# A helical minibinder against a plant ferroxidase

The target was a ferroxidase from flowering plants (Mesangiospermae), possibly a single domain of it: PLPFIAASPKTDSQGLIMPEDKFHKLADDTIHDLLEKLEEYGDSQQMDGFDIDYGNQVLTLRLGDLGTYVVNKQTPNRQIWLSSPVSGPARFDWDAATDSWVYRRTGVNLMRLLEKEIGELCGTPVDLS

The starting design was a 63-residue minibinder: MSRRLRFAVRMNFRHLLSLSDPEAREEIEDYRDFAEAMKGNDSPTVQEVVLALKLAIELYLNQ

Modelled complex:
């Protein structure tokens, strides 16, 4: 990159952005956990139009006519990005203190947001903890 | 326009309307960034979501 750039907004003067390998481990763990739990939820609900897929760093969750969630790894930002049919886009940073992905603007935890919204849309609680 | 797309557009538009104008404009930037990040993804499902975001933005800005 450019010489003499000591830090970007996501790094401090110590060059401490999350290493790419660490980001992929954390994000992949989250996405695979989501896949496993949401597949189980979808099977248990026997819901028409329920479809979950993951490829090219993008997870899509279709809930029939209720909407589609898109969860995307944004490697340059070290973030997970979400498009929610309920609450719109959000960008989540890893919070080491709570071991979770948190949307800085609202303080919302990714997994708790998904639990709340999907449970309300589908009418049956989902456990993503 | 499909039922799924109409619903998605309506929900995103209602979401933007629920915010103050400065907050909505900030979220619109996030909508645009998300749509740009999904460019080149050939999934019809992803592109339908992207279209819904773009249409909701247009509805908000044109009222």

The site was a face of the target's β-sheet, including V58, T68, V70 and W81, together with the S84–G88 loop and the basic residues R91 and R105. Binder helix 1 reached the loop, helix 2 supplied acidic and hydrophobic side chains, and helix 3 rested on the sheet.

All structures, and all verdicts on binding, came from computation rather than measurement. Each mutant was made from, and compared with, the working design, meaning the best sequence up to that point.

## The target loop and the basic patch

Mutant H15Q was predicted to preserve affinity. Like histidine, glutamine lay against target S87 and hydrogen-bonded to its backbone, so either polar side chain appeared able to fill the role. The binder kept H15.

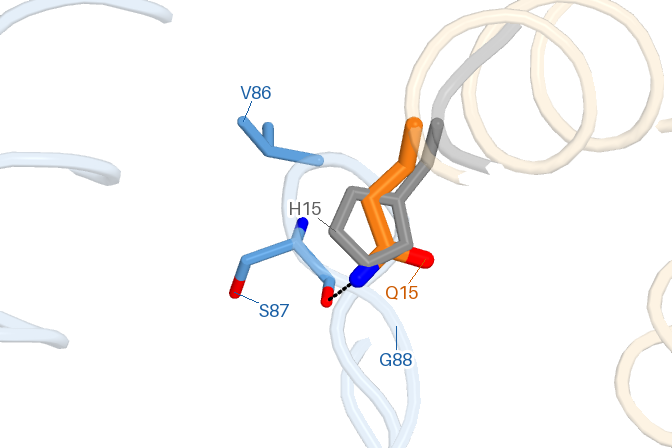
H15Q beside target V86, S87 and G88, with the old side chain gray, the new one orange and target residues blue. Each close-up shows one of several predicted models, with close polar atoms joined by dashes; the discussion ignores those that don't recur across predictions.

Against the working design, D33Y was predicted to make a far poorer binder. Aspartate had rested on target W81 and formed a salt bridge with R91, whereas tyrosine met Q74 and P76 in a shifted pose. Binder H15 also lost its hold on target S87. The small, charged side chain probably helped fix the binder's position, and it was retained.

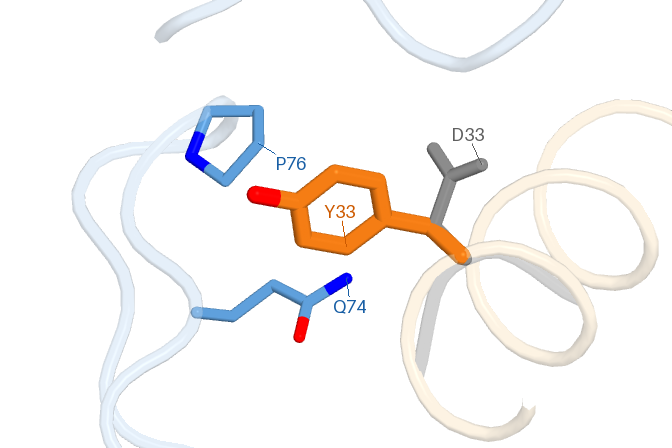
D33Y near target Q74 and P76, with the old binder laid onto the new pose.

The E27H change seemed to help greatly in the model. Glutamate had formed a salt bridge with target R105. Histidine still touched that arginine, but hydrogen-bonded to Y103 and the backbone of P89. Farther away, binder R4 gained contact with target D65 and G67, and binder F7 with target L121. A ring may have fitted here better than another acid, since binder D30 already paired with the arginine. E27H entered the working design.

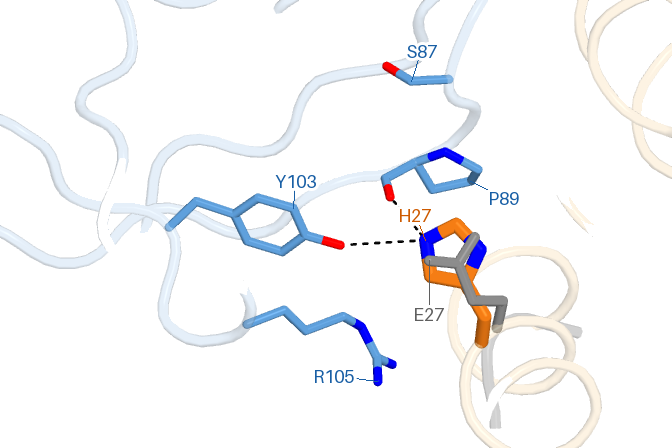
E27H among target S87, P89, Y103 and R105.

The H15W mutant was dropped, as it was expected to bind less well. Tryptophan preserved the contacts with target S87, but binder N12 lost a hydrogen bond to the backbone of target G88, and binder F7 left target L121. The bulky indole may have disturbed the seating of helix 1.

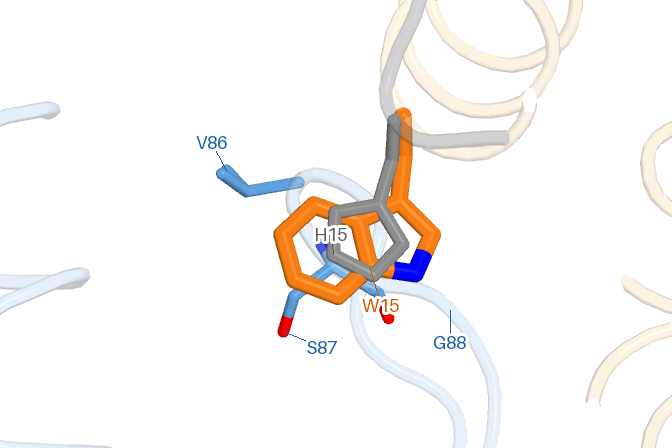
H15W beside target V86, S87 and G88.

## The face of the sheet

With A8M and E26G together on the binder, predicted binding went up. Alanine had only grazed target P85, while the longer methionine lay against G67, T68 and P85. Binder position 26 made marginal contact with target R105 both before and after. The added packing offered a plausible explanation, but neither mutation was tested alone. Both were carried forward.

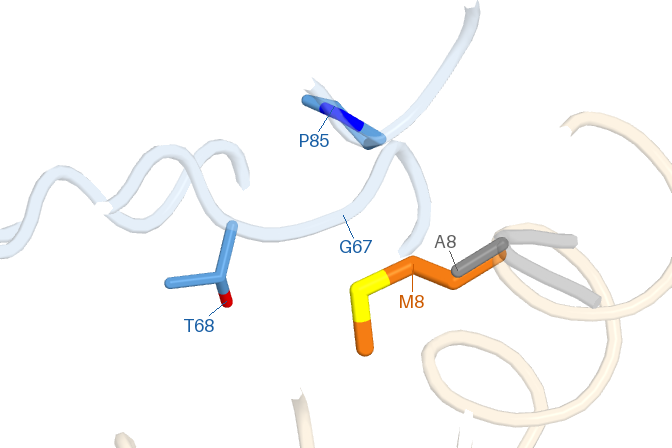
A8M beside target G67, T68 and P85.

Mutant M38N was computed to lower affinity. Methionine had covered target V58 and N72, whereas asparagine offered only a hydrogen bond to N72. Binder F34 also lost contact with target W81 and P89. The polar bond apparently did not repay the lost hydrophobic packing, and M38 stayed.

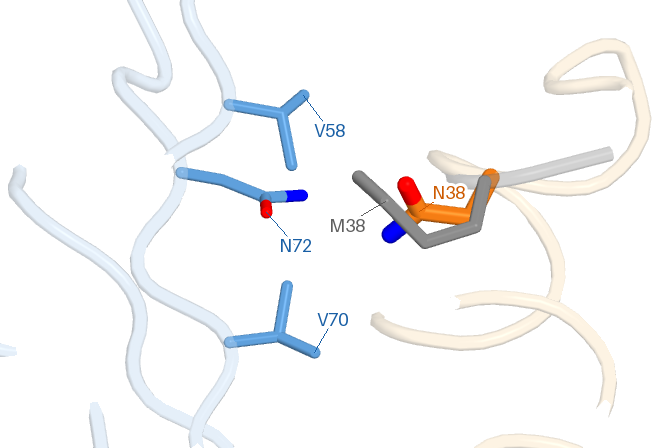
M38N near target V58, V70 and N72.

Relative to the working design, E48Y was predicted to give a much poorer binder, and it was rejected. Neither side chain touched the target consistently, so local contacts did not explain the result. Binder R3 and R4 both lost contact with target D65, which suggested an indirect effect.

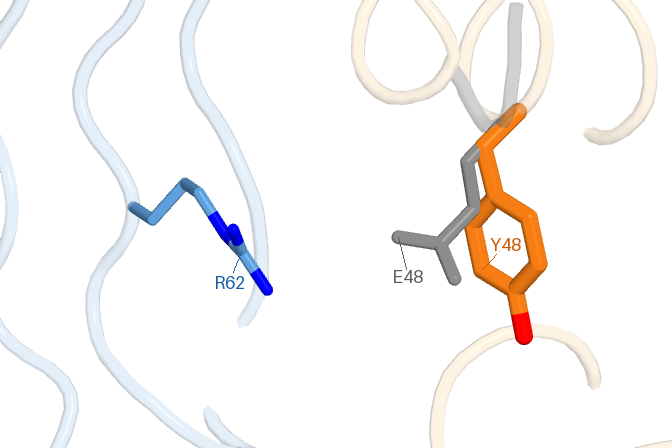
E48Y shown with target R62.

The V49A change appeared to help modelled binding. Valine had sat on target T68 and V70, while alanine merely brushed V70 and S83. Contacts on helix 2 rearranged as well: binder H27 settled against target G88 and P89, and binder D30 reached that proline as binder Y31 and F34 drew away from it. The smaller side chain may have let the helices seat more favorably. V49A joined the working design.

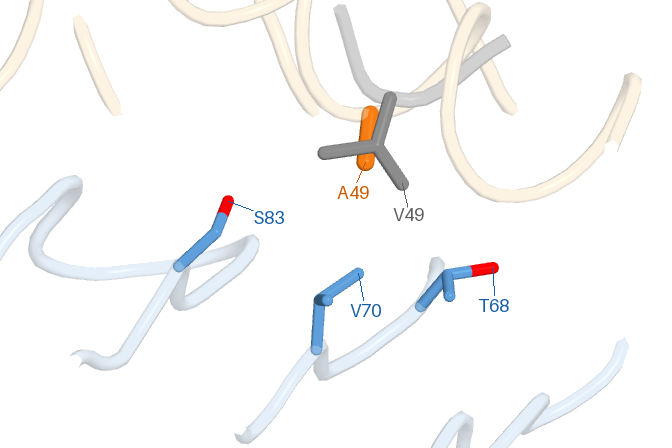
V49A near target T68, V70 and S83.

The R4E mutant brought neither gain nor loss in predicted binding. Arginine had touched target D65 and G67, and glutamate touched only D65. Tolerance of a charge reversal beside an acidic residue suggested that charge mattered little at this binder position. R4 remained.

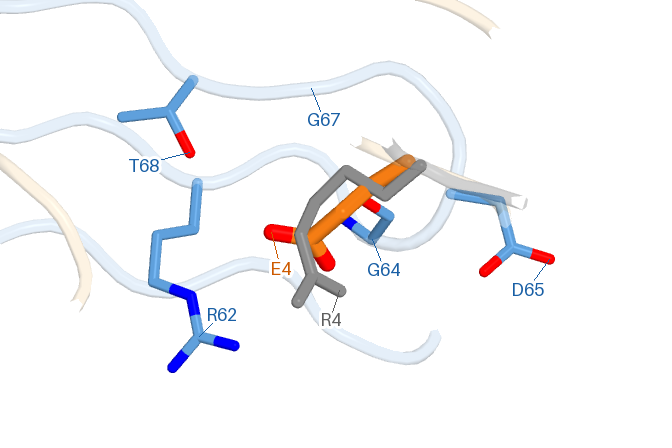
R4E near target R62, D65 and G67.

With M8Q on the binder, computed binding stayed flat. Glutamine kept methionine's contacts with target G67 and P85 and added a hydrogen bond to the backbone of T68, while binder N12 lost its bond to target G88. Reach seemed to count for more here than hydrophobicity. The working design kept M8.

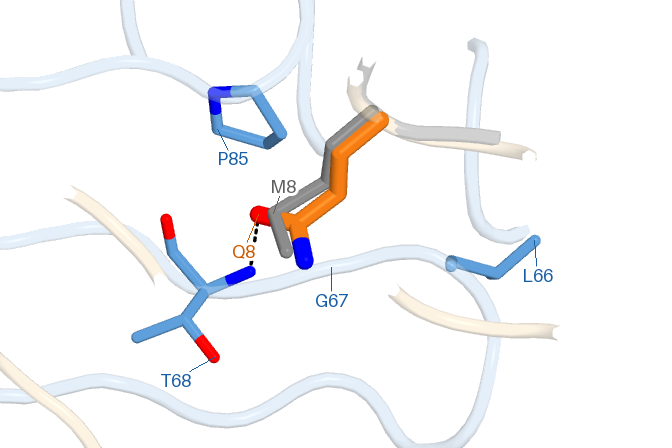
M8Q beside target L66, G67, T68 and P85.

Mutant F34L was classed as affinity-preserving in the predictions. Leucine held on to target W81 and S83 but gave up V70, and binder A49 gained contact with target T68. An aliphatic side chain thus appeared sufficient, though it offered no advantage and was not adopted.

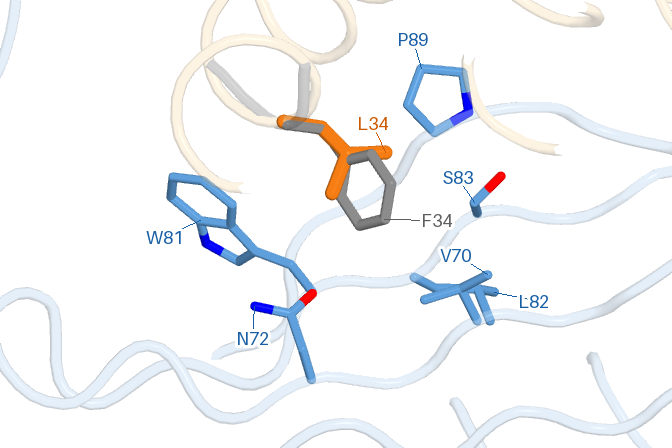
F34L near target V70, W81 and S83.

Against the working design, T45Y was expected to leave binding about the same. Threonine had touched target T60, R62 and T68, whereas tyrosine engaged R62 alone, through packing and a hydrogen bond. Binder G26 also gained a backbone hydrogen bond to target R105. Gains and losses may have balanced, and T45 stayed.

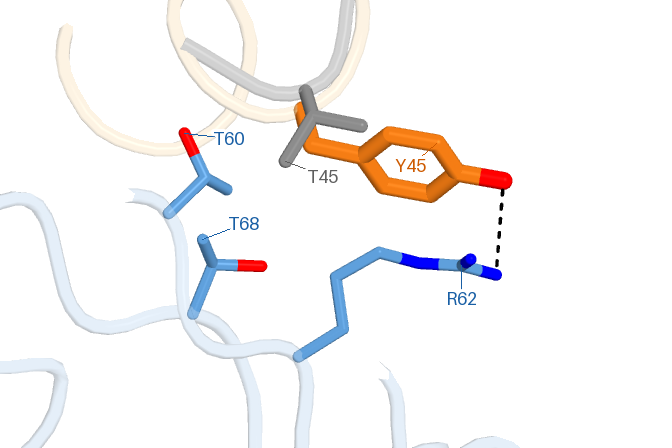
T45Y beside target T60, R62 and T68.

## Around target P89 and the rim of the site

The Y31N change seemed to hurt predicted binding and was discarded. Both side chains only skimmed target P89, so the contacts gave no clear cause. Tyrosine may have supported the binder's own structure, and asparagine is generally a poor helix former.

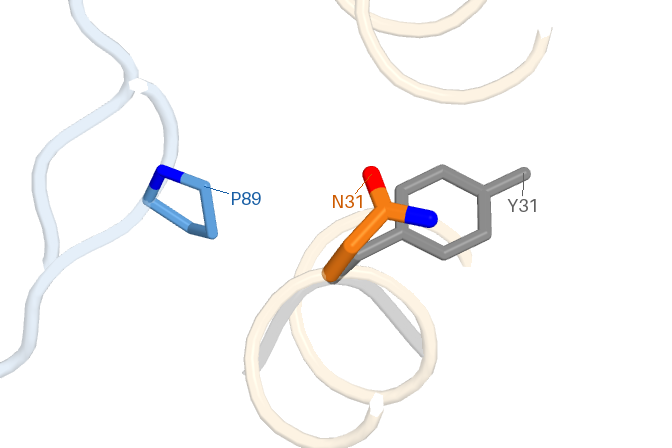
Y31N beside target P89.

The double mutant D30E/T45W showed no real gain or loss in computed binding. At binder position 30, glutamate kept the hydrogen bond to target Y103 and lay against P89 and R91, but lacked aspartate's salt bridges to R91 and R105. At position 45, tryptophan retained target R62 while losing T60 and T68. The two effects could not be separated, and neither mutation was kept.

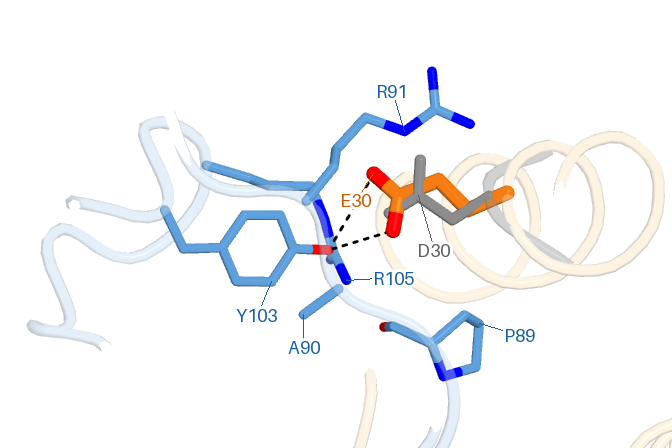
D30E among target P89, R91, Y103 and R105.

With N41Y on the binder, predicted binding held level. Asparagine, in a binder loop, had scarcely reached target V58. Tyrosine rested on it and hydrogen-bonded to the backbone of G55. These peripheral contacts apparently added little, and N41 remained.

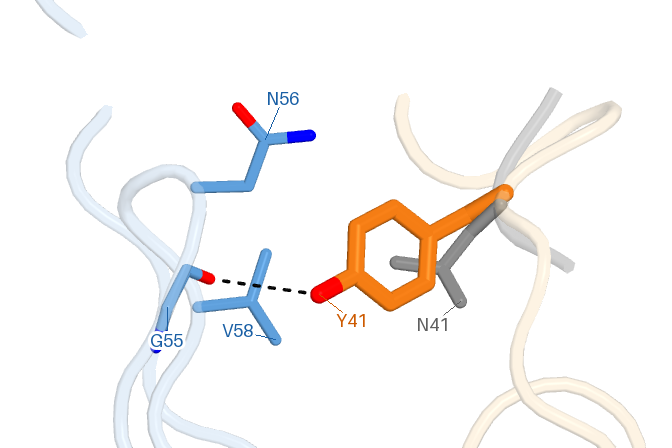
N41Y near target G55, N56 and V58.

Mutant Y31R was predicted to lower affinity sharply. Arginine made fuller contact with target P89 than tyrosine had, but binder H27 lost its packing against target G88 and P89, and binder N12 its hydrogen bond to G88. As with asparagine, removing the ring may have cost structural support, and a positive charge near the target's basic patch may have added to the penalty. Y31 was retained.

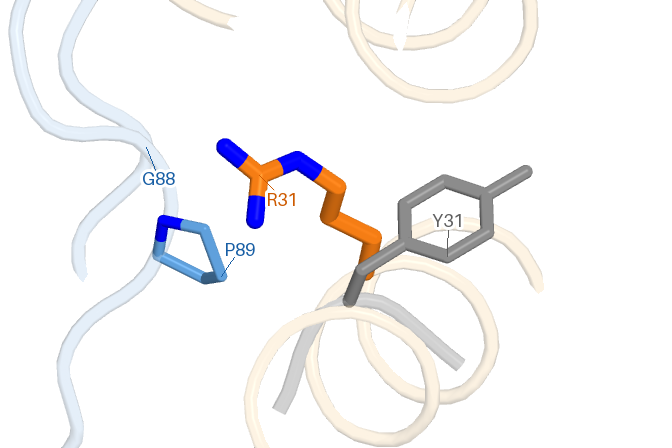
Y31R beside target G88 and P89.

Compared with the working design, G26E with H27F was predicted to give an equivalent binder. Phenylalanine lay on target G88 and P89 as histidine had, consistent with a ring suiting this position. Glutamate hydrogen-bonded to target Y103 and formed a salt bridge with R105, but binder D30 lost those same interactions. One acid seemed to have taken over from the other, and the pair was not adopted.

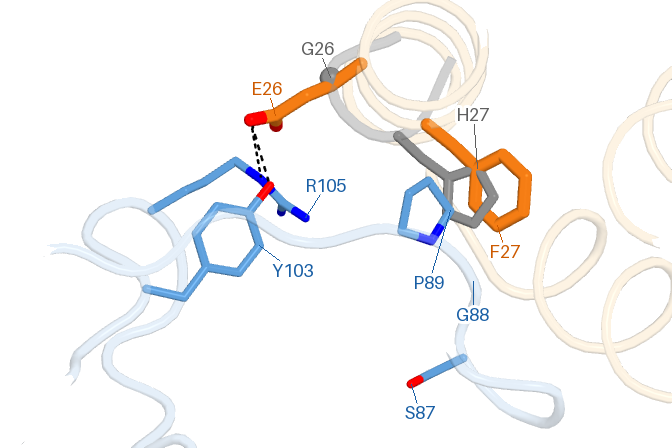
H27F and G26E with target G88, P89, Y103 and R105.

## The interface as a whole

The best design carried A8M, E26G, E27H and V49A. It had a confidently modelled interface and was predicted to bind far better than the start.

Its sequence was: MSRRLRFMVRMNFRHLLSLSDPEARGHIEDYRDFAEAMKGNDSPTVQEAVLALKLAIELYLNQ

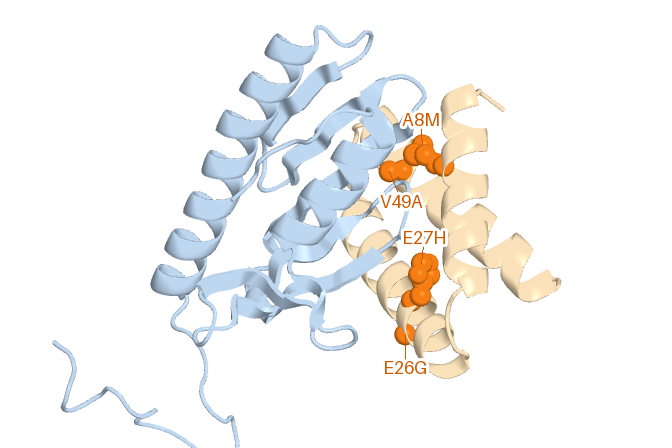
The final complex, with the target pale blue, the binder pale orange and side chains that differ from the start as orange spheres.

Along the target's loop and adjoining P89, the predictions favored a ring at binder position 27, where histidine gave the largest gain. They also favored a long side chain at position 8, methionine or glutamine, and a medium-sized polar one at 15, which joined binder N12 in bonding to the loop backbone. At the basic patch, they favored binder D33 opposite target R91, while binder D30 supplied a second acid near target Y103 and R105.

Over the sheet, the preferred binder residues were hydrophobic: phenylalanine or leucine at 34, methionine at 38 and a small alanine at 49. Positions 4, 41 and 45 tolerated the replacements tried. The predictions argued against tryptophan at 15, tyrosine at 33 and a short polar residue at 38, and they favored keeping binder Y31 and E48, even though neither made much direct contact with the target.